The starting design is a nanobody set against a largely helical face of a MarR-family DNA-binding transcriptional regulator from Clostridium.

Target sequence: MREIEQNYGESLYGIFHQVIKLNFHRAHQLLEKIGLHPGQAHLLGVIGHEEGISQNQLAKVLNIKPATVTGMIKKLEKAGFIKRKVDEADQRVMRVYTTEIGKELSLELKSYYNGIKKECFKNFTEDELVIFRRLLMQMKSNLEEITNKNLDNCND

Starting nanobody: EVQLVESGGGLVQPGRSLTLSCAASGFTSGFNVMGWYRQAPGKQRELVAAISDDDTYYADSVKGRFTISRDNAKNSIYLQMNSLRPEDTALYYCARLVLRTLDNPKKYWGQGTQVTVSS

Computed backbone of the complex, before any changes:
Amino acid sequence: MREIEQNYGESLYGIFHQVIKLNFHRAHQLLEKIGLHPGQAHLLGVIGHEEGISQNQLAKVLNIKPATVTGMIKKLEKAGFIKRKVDEADQRVMRVYTTEIGKELSLELKSYYNGIKKECFKNFTEDELVIFRRLLMQMKSNLEEITNKNLDNCND
Amino acid sequence: EVQLVESGGGLVQPGRSLTLSCAASGFTSGFNVMGWYRQAPGKQRELVAAISDDDTYYADSVKGRFTISRDNAKNSIYLQMNSLRPEDTALYYCARLVLRTLDNPKKYWGQGTQVTVSS
Repeated sequence: MREIEQNYGESLYGIFHQVIKLNFHRAHQLLEKIGLHPGQAHLLGVIGHEEGISQNQLAKVLNIKPATVTGMIKKLEKAGFIKRKVDEADQRVMRVYTTEIGKELSLELKSYYNGIKKECFKNFTEDELVIFRRLLMQMKSNLEEITNKNLDNCND
Repeated sequence: EVQLVESGGGLVQPGRSLTLSCAASGFTSGFNVMGWYRQAPGKQRELVAAISDDDTYYADSVKGRFTISRDNAKNSIYLQMNSLRPEDTALYYCARLVLRTLDNPKKYWGQGTQVTVSS
């Protein structure tokens, strides 16, 4: 496939990078009024989707340092949105759950992200959305393949 | 002034239905999730159902039997309770979570409406 590139800001990859930055900035704008970072919102969403996920697995899913995950968990726990329990079968494993107000926060965060989604895809046709999804999934697969080759040291 | 006013509670036989209503007023902006909690005698208050602009949550004990809905024009939420069981007997509260900062969440409560399911 051939692309005419004028400069980095107008190249296909440059535009993709700008979209990622703008999306993060928009999420930050919406969450700032409650003091929640987008990473903490993502972490809460993952816990809500998989109640009882281990703290170690959370670090893997979010692809961030364990110390950073620990800090996010402590802040959300102090605010009363999550709770931690030692696993009954293996007391070295710490499992994480949403509280009742954590479930309410997760529901509102889904609404915020649905709002960003509607803003992002405004003026797309249904056919364009179908095609765009396929192209994004191909990009995702390409990046996962390269990242797994470079970061899958434990399976080597 | 912030107000939540519930209605629709009562005494019903097992297997019957009730609809609870909650009208909200005095809220200016912000956090848009409202929900229904219940407190049975001698138990802790528990979340039953919640609704945002786009999605709903149900506790496992009521899933498939209860339906939460929302009328944004009236600032109201509703709880349709079908196939009621004695275990659903409780004081039902409408609630709204307001979050000004992560460290100080505030929940506003209605006065509660009694639902009694008795054979």

Numbering runs sequentially along each chain, with no antibody scheme. The binder's CDR1 lies across target E104 and E108, while CDR2 follows the same helix from L107 to K118. In CDR3, L99 and L102 cover a hydrophobic patch around target I34 and F81. Binder Y37 and K107 make polar contacts with target E104. All structures and binding effects here are computed, and none has been tested experimentally.

Each mutant is compared with the working design, the best so far, which is initially the starting nanobody.

Q: What does Y57L do in CDR2?

A: The modelled interaction stays about the same. Leucine rests against target K103 and L107 as tyrosine does, suggesting that an aliphatic side chain can stand in for the ring. The working design keeps Y57.

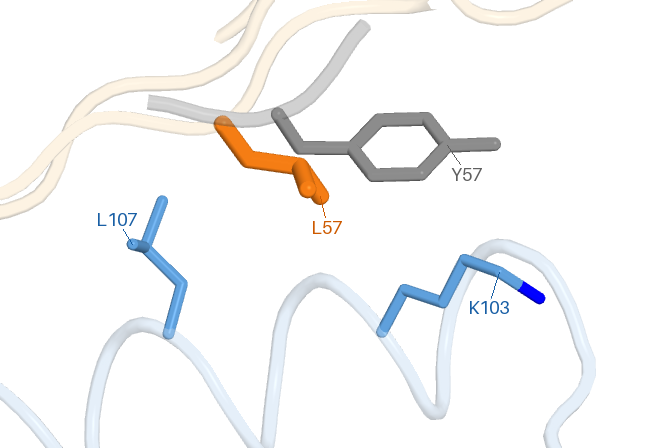
Y57L beside target K103 and L107, with the old side chain gray, the new one orange and target residues blue. Dashes in these pictures mark polar contacts in a single prediction; some don't hold up in repeat predictions, and the text doesn't count them.

Q: Does removing a CDR2 charge with D55A matter?

A: Predicted binding hardly changes, so D55 stays. Alanine gives up the salt bridge to target K110 but still touches K110 and L107. The bridge may be worth little, or new contacts elsewhere may offset its loss.

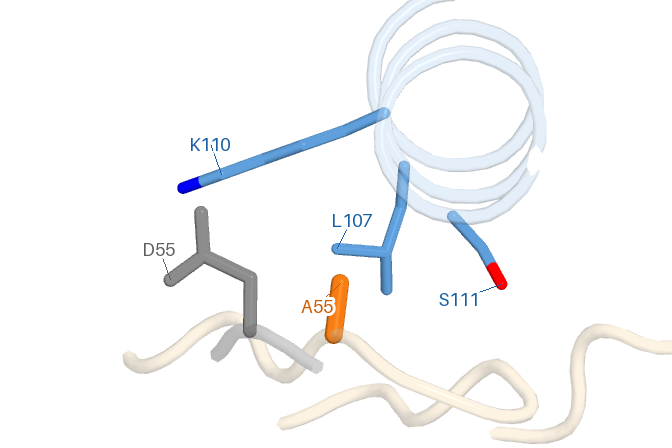
D55A with target L107, K110 and S111.

Q: How does the CDR2 pair I51F+D55N fare?

A: It is predicted to impair binding. N55 trades the salt bridge for a hydrogen bond to target N114, while position 51 only grazes L107 before and after. Binder framework residue L47 also loses its hold on target E100. Neither substitution can be blamed alone.

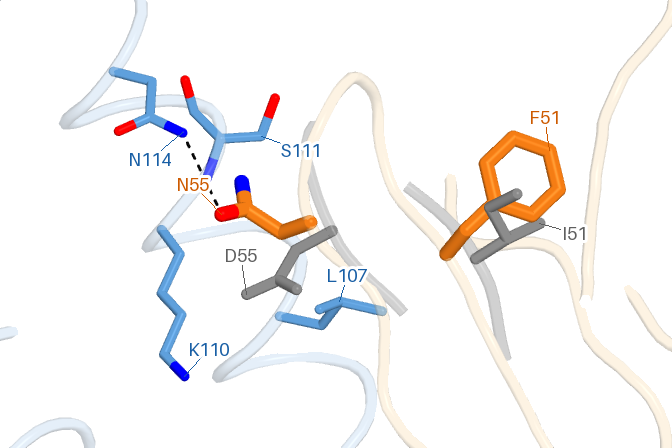
I51F+D55N with target L107, K110, S111 and N114.

Q: What about S52T, which adds a methyl group in CDR2?

A: The modelled interaction gets much weaker. Serine sits against target L107, and the threonine mutant has no reliable placement on the target. A branched side chain may be too bulky this close to the helix.

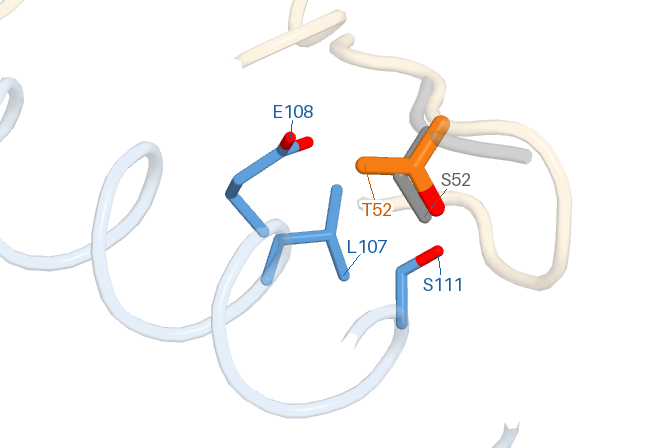
S52T with target L107, E108 and S111.

Q: What follows from I51T+L102K, in CDR2 and CDR3?

A: Predicted binding weakens, and the binding geometry becomes uncertain. I51 has little contact to lose, but L102 lies against target L36, K75 and F81. A positive charge plausibly suits that greasy, lysine-edged patch poorly, though I51T may contribute.

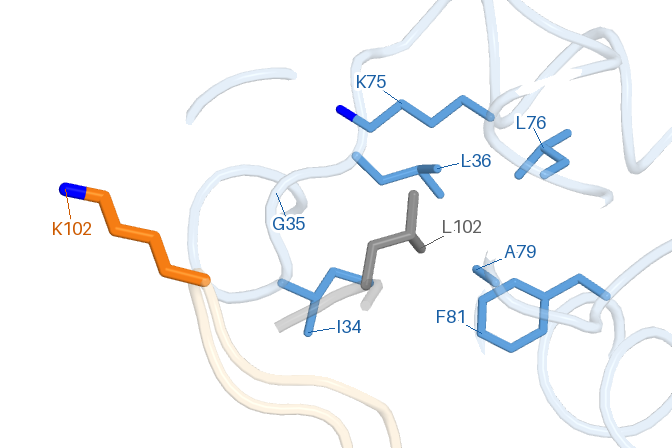
L102K laid onto the earlier design's pose, near target I34, L36, K75 and F81.

Q: And enlarging two CDR3 residues with T101L+L102W?

A: The modelled interaction is essentially unchanged, and the pair is left out. Tryptophan retains leucine's contacts and spreads to target Q40, L76 and A79, while position 101 still only brushes I34. Elsewhere, binder D55 loses its salt bridge. Covering more surface does not by itself make a better design.

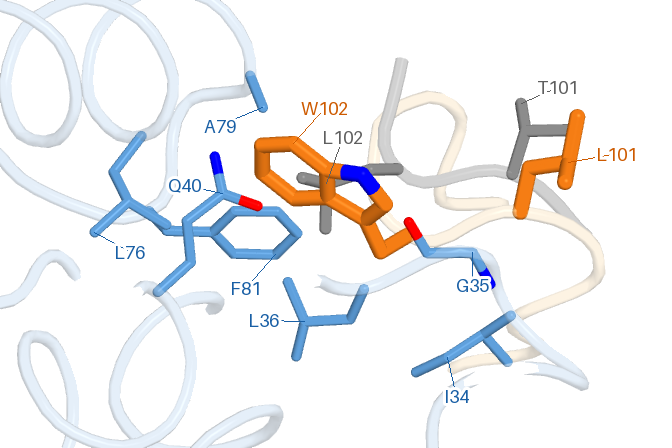
T101L+L102W with target I34, L36, Q40, L76, A79 and F81.

Q: What happens when D55E lengthens a CDR2 acid?

A: The modelled interaction gets stronger, and E55 enters the working design. Glutamate lies along target L107, K110 and S111 and hydrogen-bonds to N114, though the K110 salt bridge goes. The broader fit may be what helps, since an N114 bond also appears in the Y57L mutant without benefit.

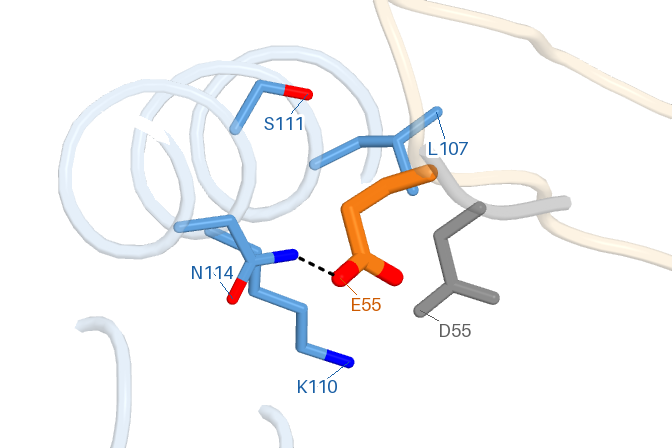
D55E with target L107, K110, S111 and N114.

Q: Does the isomer swap L97I in CDR3 make a difference?

A: It is predicted to impair binding severely. Both side chains touch target I101 and E104, and only the contact between binder P105 and target I101 disappears. The contacts do not explain so large a drop.

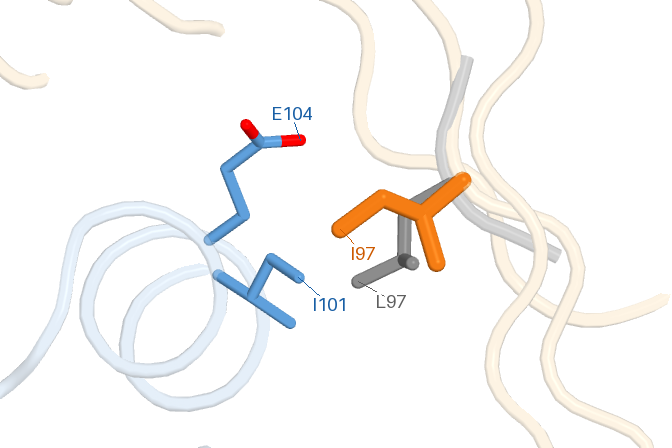
L97I with target I101 and E104.

Q: How does V33K+R100Y, spanning CDR1 and CDR3, turn out?

A: Predicted binding falls sharply, with no dependable pose. V33 is tucked against target E104 and E108, whereas R100 only skims I34 and G35. Lysine could complement those acids in charge but may lack room, although its effect cannot be separated from that of R100Y.

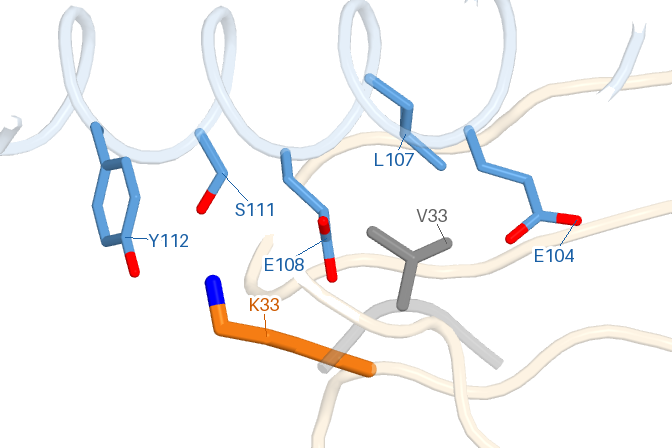
V33K with target E104, L107, E108, S111 and Y112.

Q: What does I51Q do by itself in CDR2?

A: It weakens the modelled interaction. Glutamine, like isoleucine, scarcely reaches target L107, and the scattered contact changes elsewhere give no clear cause. Position 51 usually faces into the nanobody fold, so isoleucine may support the loop from behind.

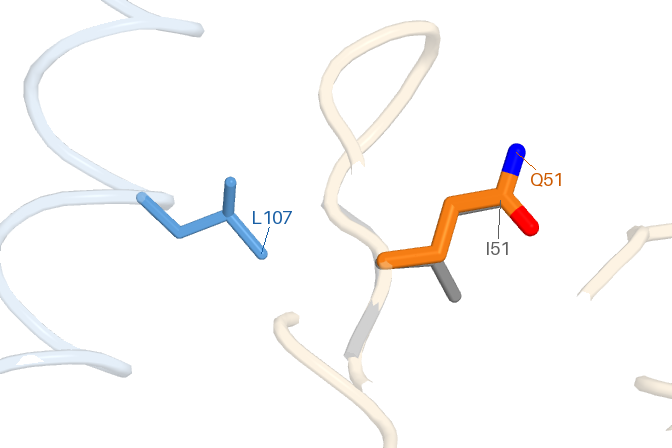
I51Q with target L107.

Q: What comes of V33T+D53Y, in CDR1 and CDR2?

A: The pair is predicted to improve binding, and both are carried forward. Threonine keeps valine's shape but adds a hydroxyl, and residue 33 now hydrogen-bonds to target E108 and the backbone of E104. Y53 settles onto S111, which aspartate hardly touches, and binder E55 gains a salt bridge to K110. This mutant alone cannot divide the credit.

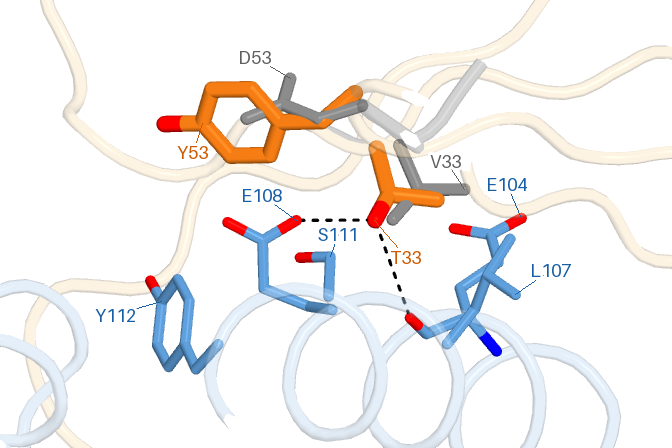
V33T+D53Y with target E104, L107, E108, S111 and Y112.

Q: How does CDR3 respond to T101Y+L102N?

A: The modelled interaction becomes far weaker. Leucine's contacts with target L36, L76 and F81 vanish, leaving N102 barely reaching K33, where Y101 now rests. Binder F31 also loses I34 and L105. A small polar residue probably cannot hold the hydrophobic patch, though T101Y may share the blame.

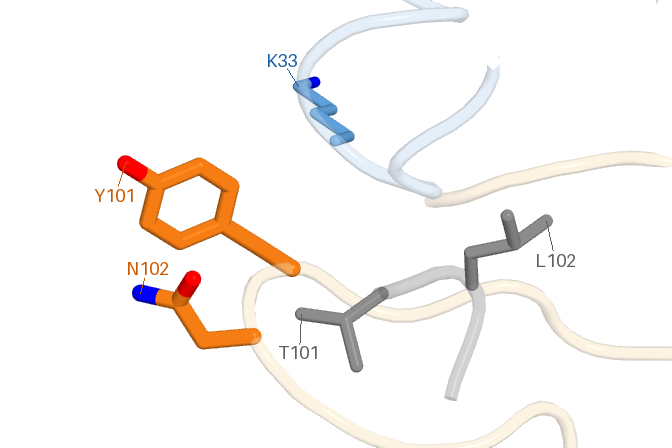
T101Y+L102N near target K33, with the old binder laid onto the new pose.

Q: What is the effect of F31N in CDR1?

A: A large loss of binding is predicted. Phenylalanine lies against target I34, L105 and E108, whereas asparagine hydrogen-bonds to S111 instead. Binder N32 and T33 lose their backbone bonds to E108, suggesting that the ring helps seat the whole loop.

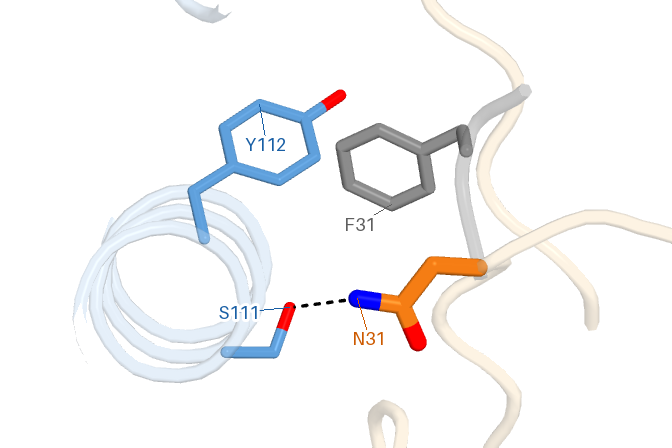
F31N near target S111 and Y112, with the old binder laid onto the new pose.

Q: Where does T33N+A50K, in CDR1 and CDR2, lead?

A: To a much weaker modelled interaction, with no trustworthy placement. Asparagine may fail to reproduce threonine's bonds to target E104 and E108. Alternatively, lysine may crowd the spot near L107 that alanine only just touches.

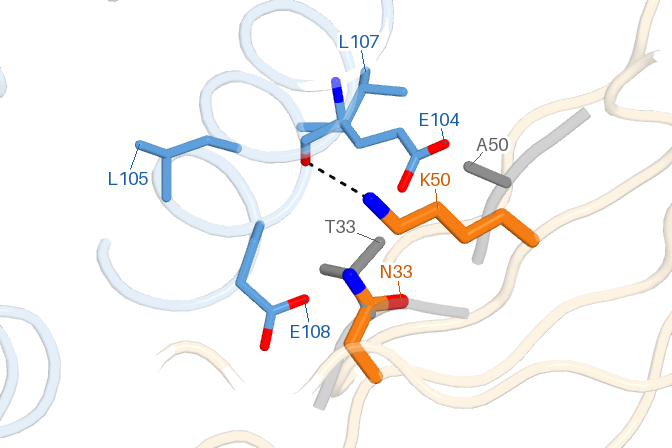
T33N+A50K with target E104, L105, L107 and E108.

Q: What if E55D+K107Q restores the CDR2 aspartate and removes a CDR3 charge?

A: Predicted binding improves, and the working design takes both. Binder Q107 replaces lysine's salt bridge to target E104 with a hydrogen bond. D55 loses L107 and the K110 salt bridge but still touches K110 and S111 and bonds to N114. Since glutamate is favored earlier, K107Q may supply the gain, perhaps because an amide is easier to bury, but it is never tested alone.

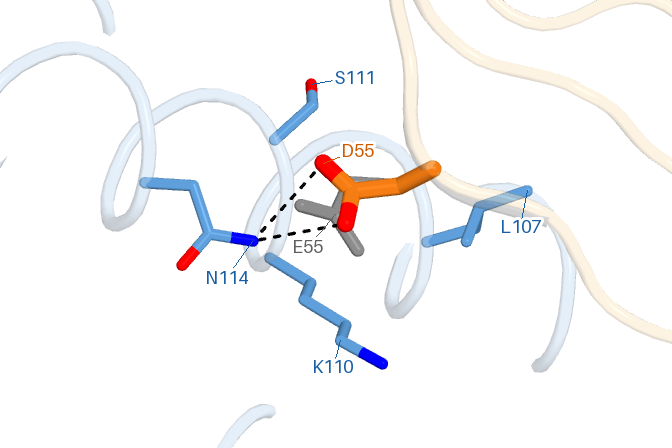
E55D with target L107, K110, S111 and N114.

Q: How about F31I+L97R, in CDR1 and CDR3?

A: The modelled interaction weakens greatly, and the pose is uncertain. The mutant removes the ring lying on target I34, L105 and E108 and puts a long, charged residue where L97 skirts F81, I101 and E104. Either could be responsible, as both positions are sensitive to single substitutions.

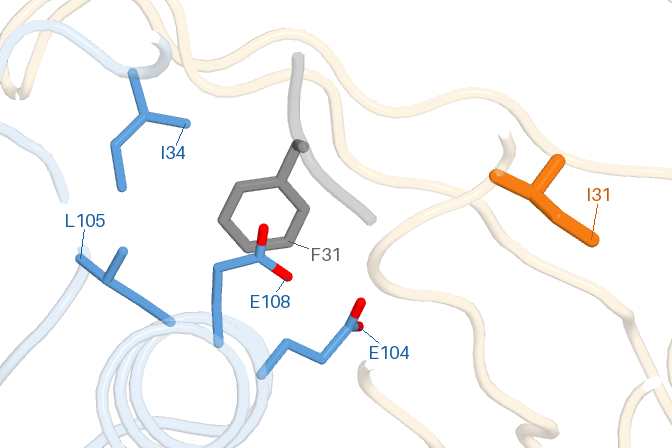
F31I laid onto the earlier design's pose, near target I34, E104, L105 and E108.

Q: What do two tyrosines, T33Y+L102Y, bring to CDR1 and CDR3?

A: They are predicted to impair binding heavily. Y33 touches target E104, L107 and E108 but lacks threonine's side-chain hydrogen bond, and binder S52 loses L107 and S111. Y102 stays on the hydrophobic patch, at L36, A79 and F81. Crowding at 33 seems the likelier cause, given that a mutant with tryptophan at 102 is tolerated.

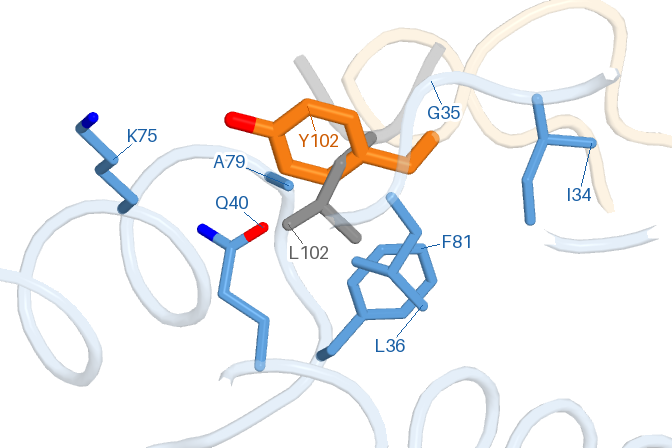
L102Y with target I34, L36, A79 and F81.

Q: What does T33V alone do in CDR1?

A: The modelled interaction gets weaker, so T33 stays. Valine still touches target E104, but both the side-chain and backbone hydrogen bonds to E108 disappear. Because the residues are similar in shape, this points to the hydroxyl as the useful feature.

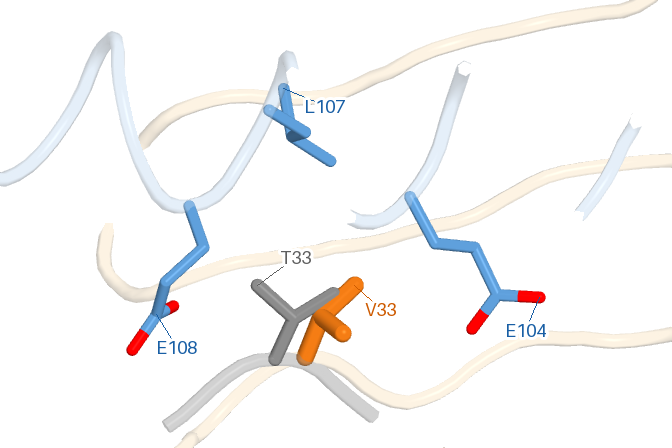
T33V with target E104, L107 and E108.

The best design overall carries V33T+D53Y+K107Q, with position 55 back at aspartate, and is predicted to bind far better than the start.

Final sequence: EVQLVESGGGLVQPGRSLTLSCAASGFTSGFNTMGWYRQAPGKQRELVAAISYDDTYYADSVKGRFTISRDNAKNSIYLQMNSLRPEDTALYYCARLVLRTLDNPKQYWGQGTQVTVSS

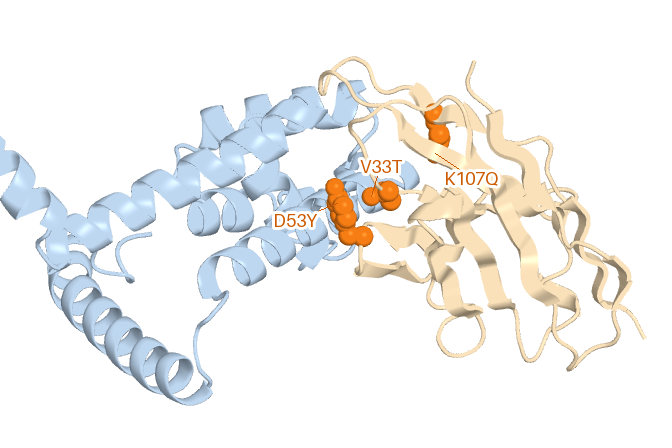
The final complex, with the target pale blue, the binder pale orange and side chains that differ from the start as orange spheres.

For this target, the predictions favor hydrophobic anchors beside compact hydrogen-bonding residues. Binder F31 supplies a ring for target I34 and L105, while L99 and L102 cover the patch around F81. Small hydroxyl side chains at binder 33 and 52 suit target E108, and binder Y37 and Q107 offer neutral partners to E104. Along the helix, the favored design places Y53 on target S111, D54 against K118 and an acid at 55 near K110 and N114.

Binder positions 55 and 57 allow some variety, whereas I51 and L97 are best kept despite their modest contacts. The predictions argue against polar replacements for F31, extra bulk at 52 and, on the evidence of paired substitutions, larger residues at 33 or lysine and asparagine at 102.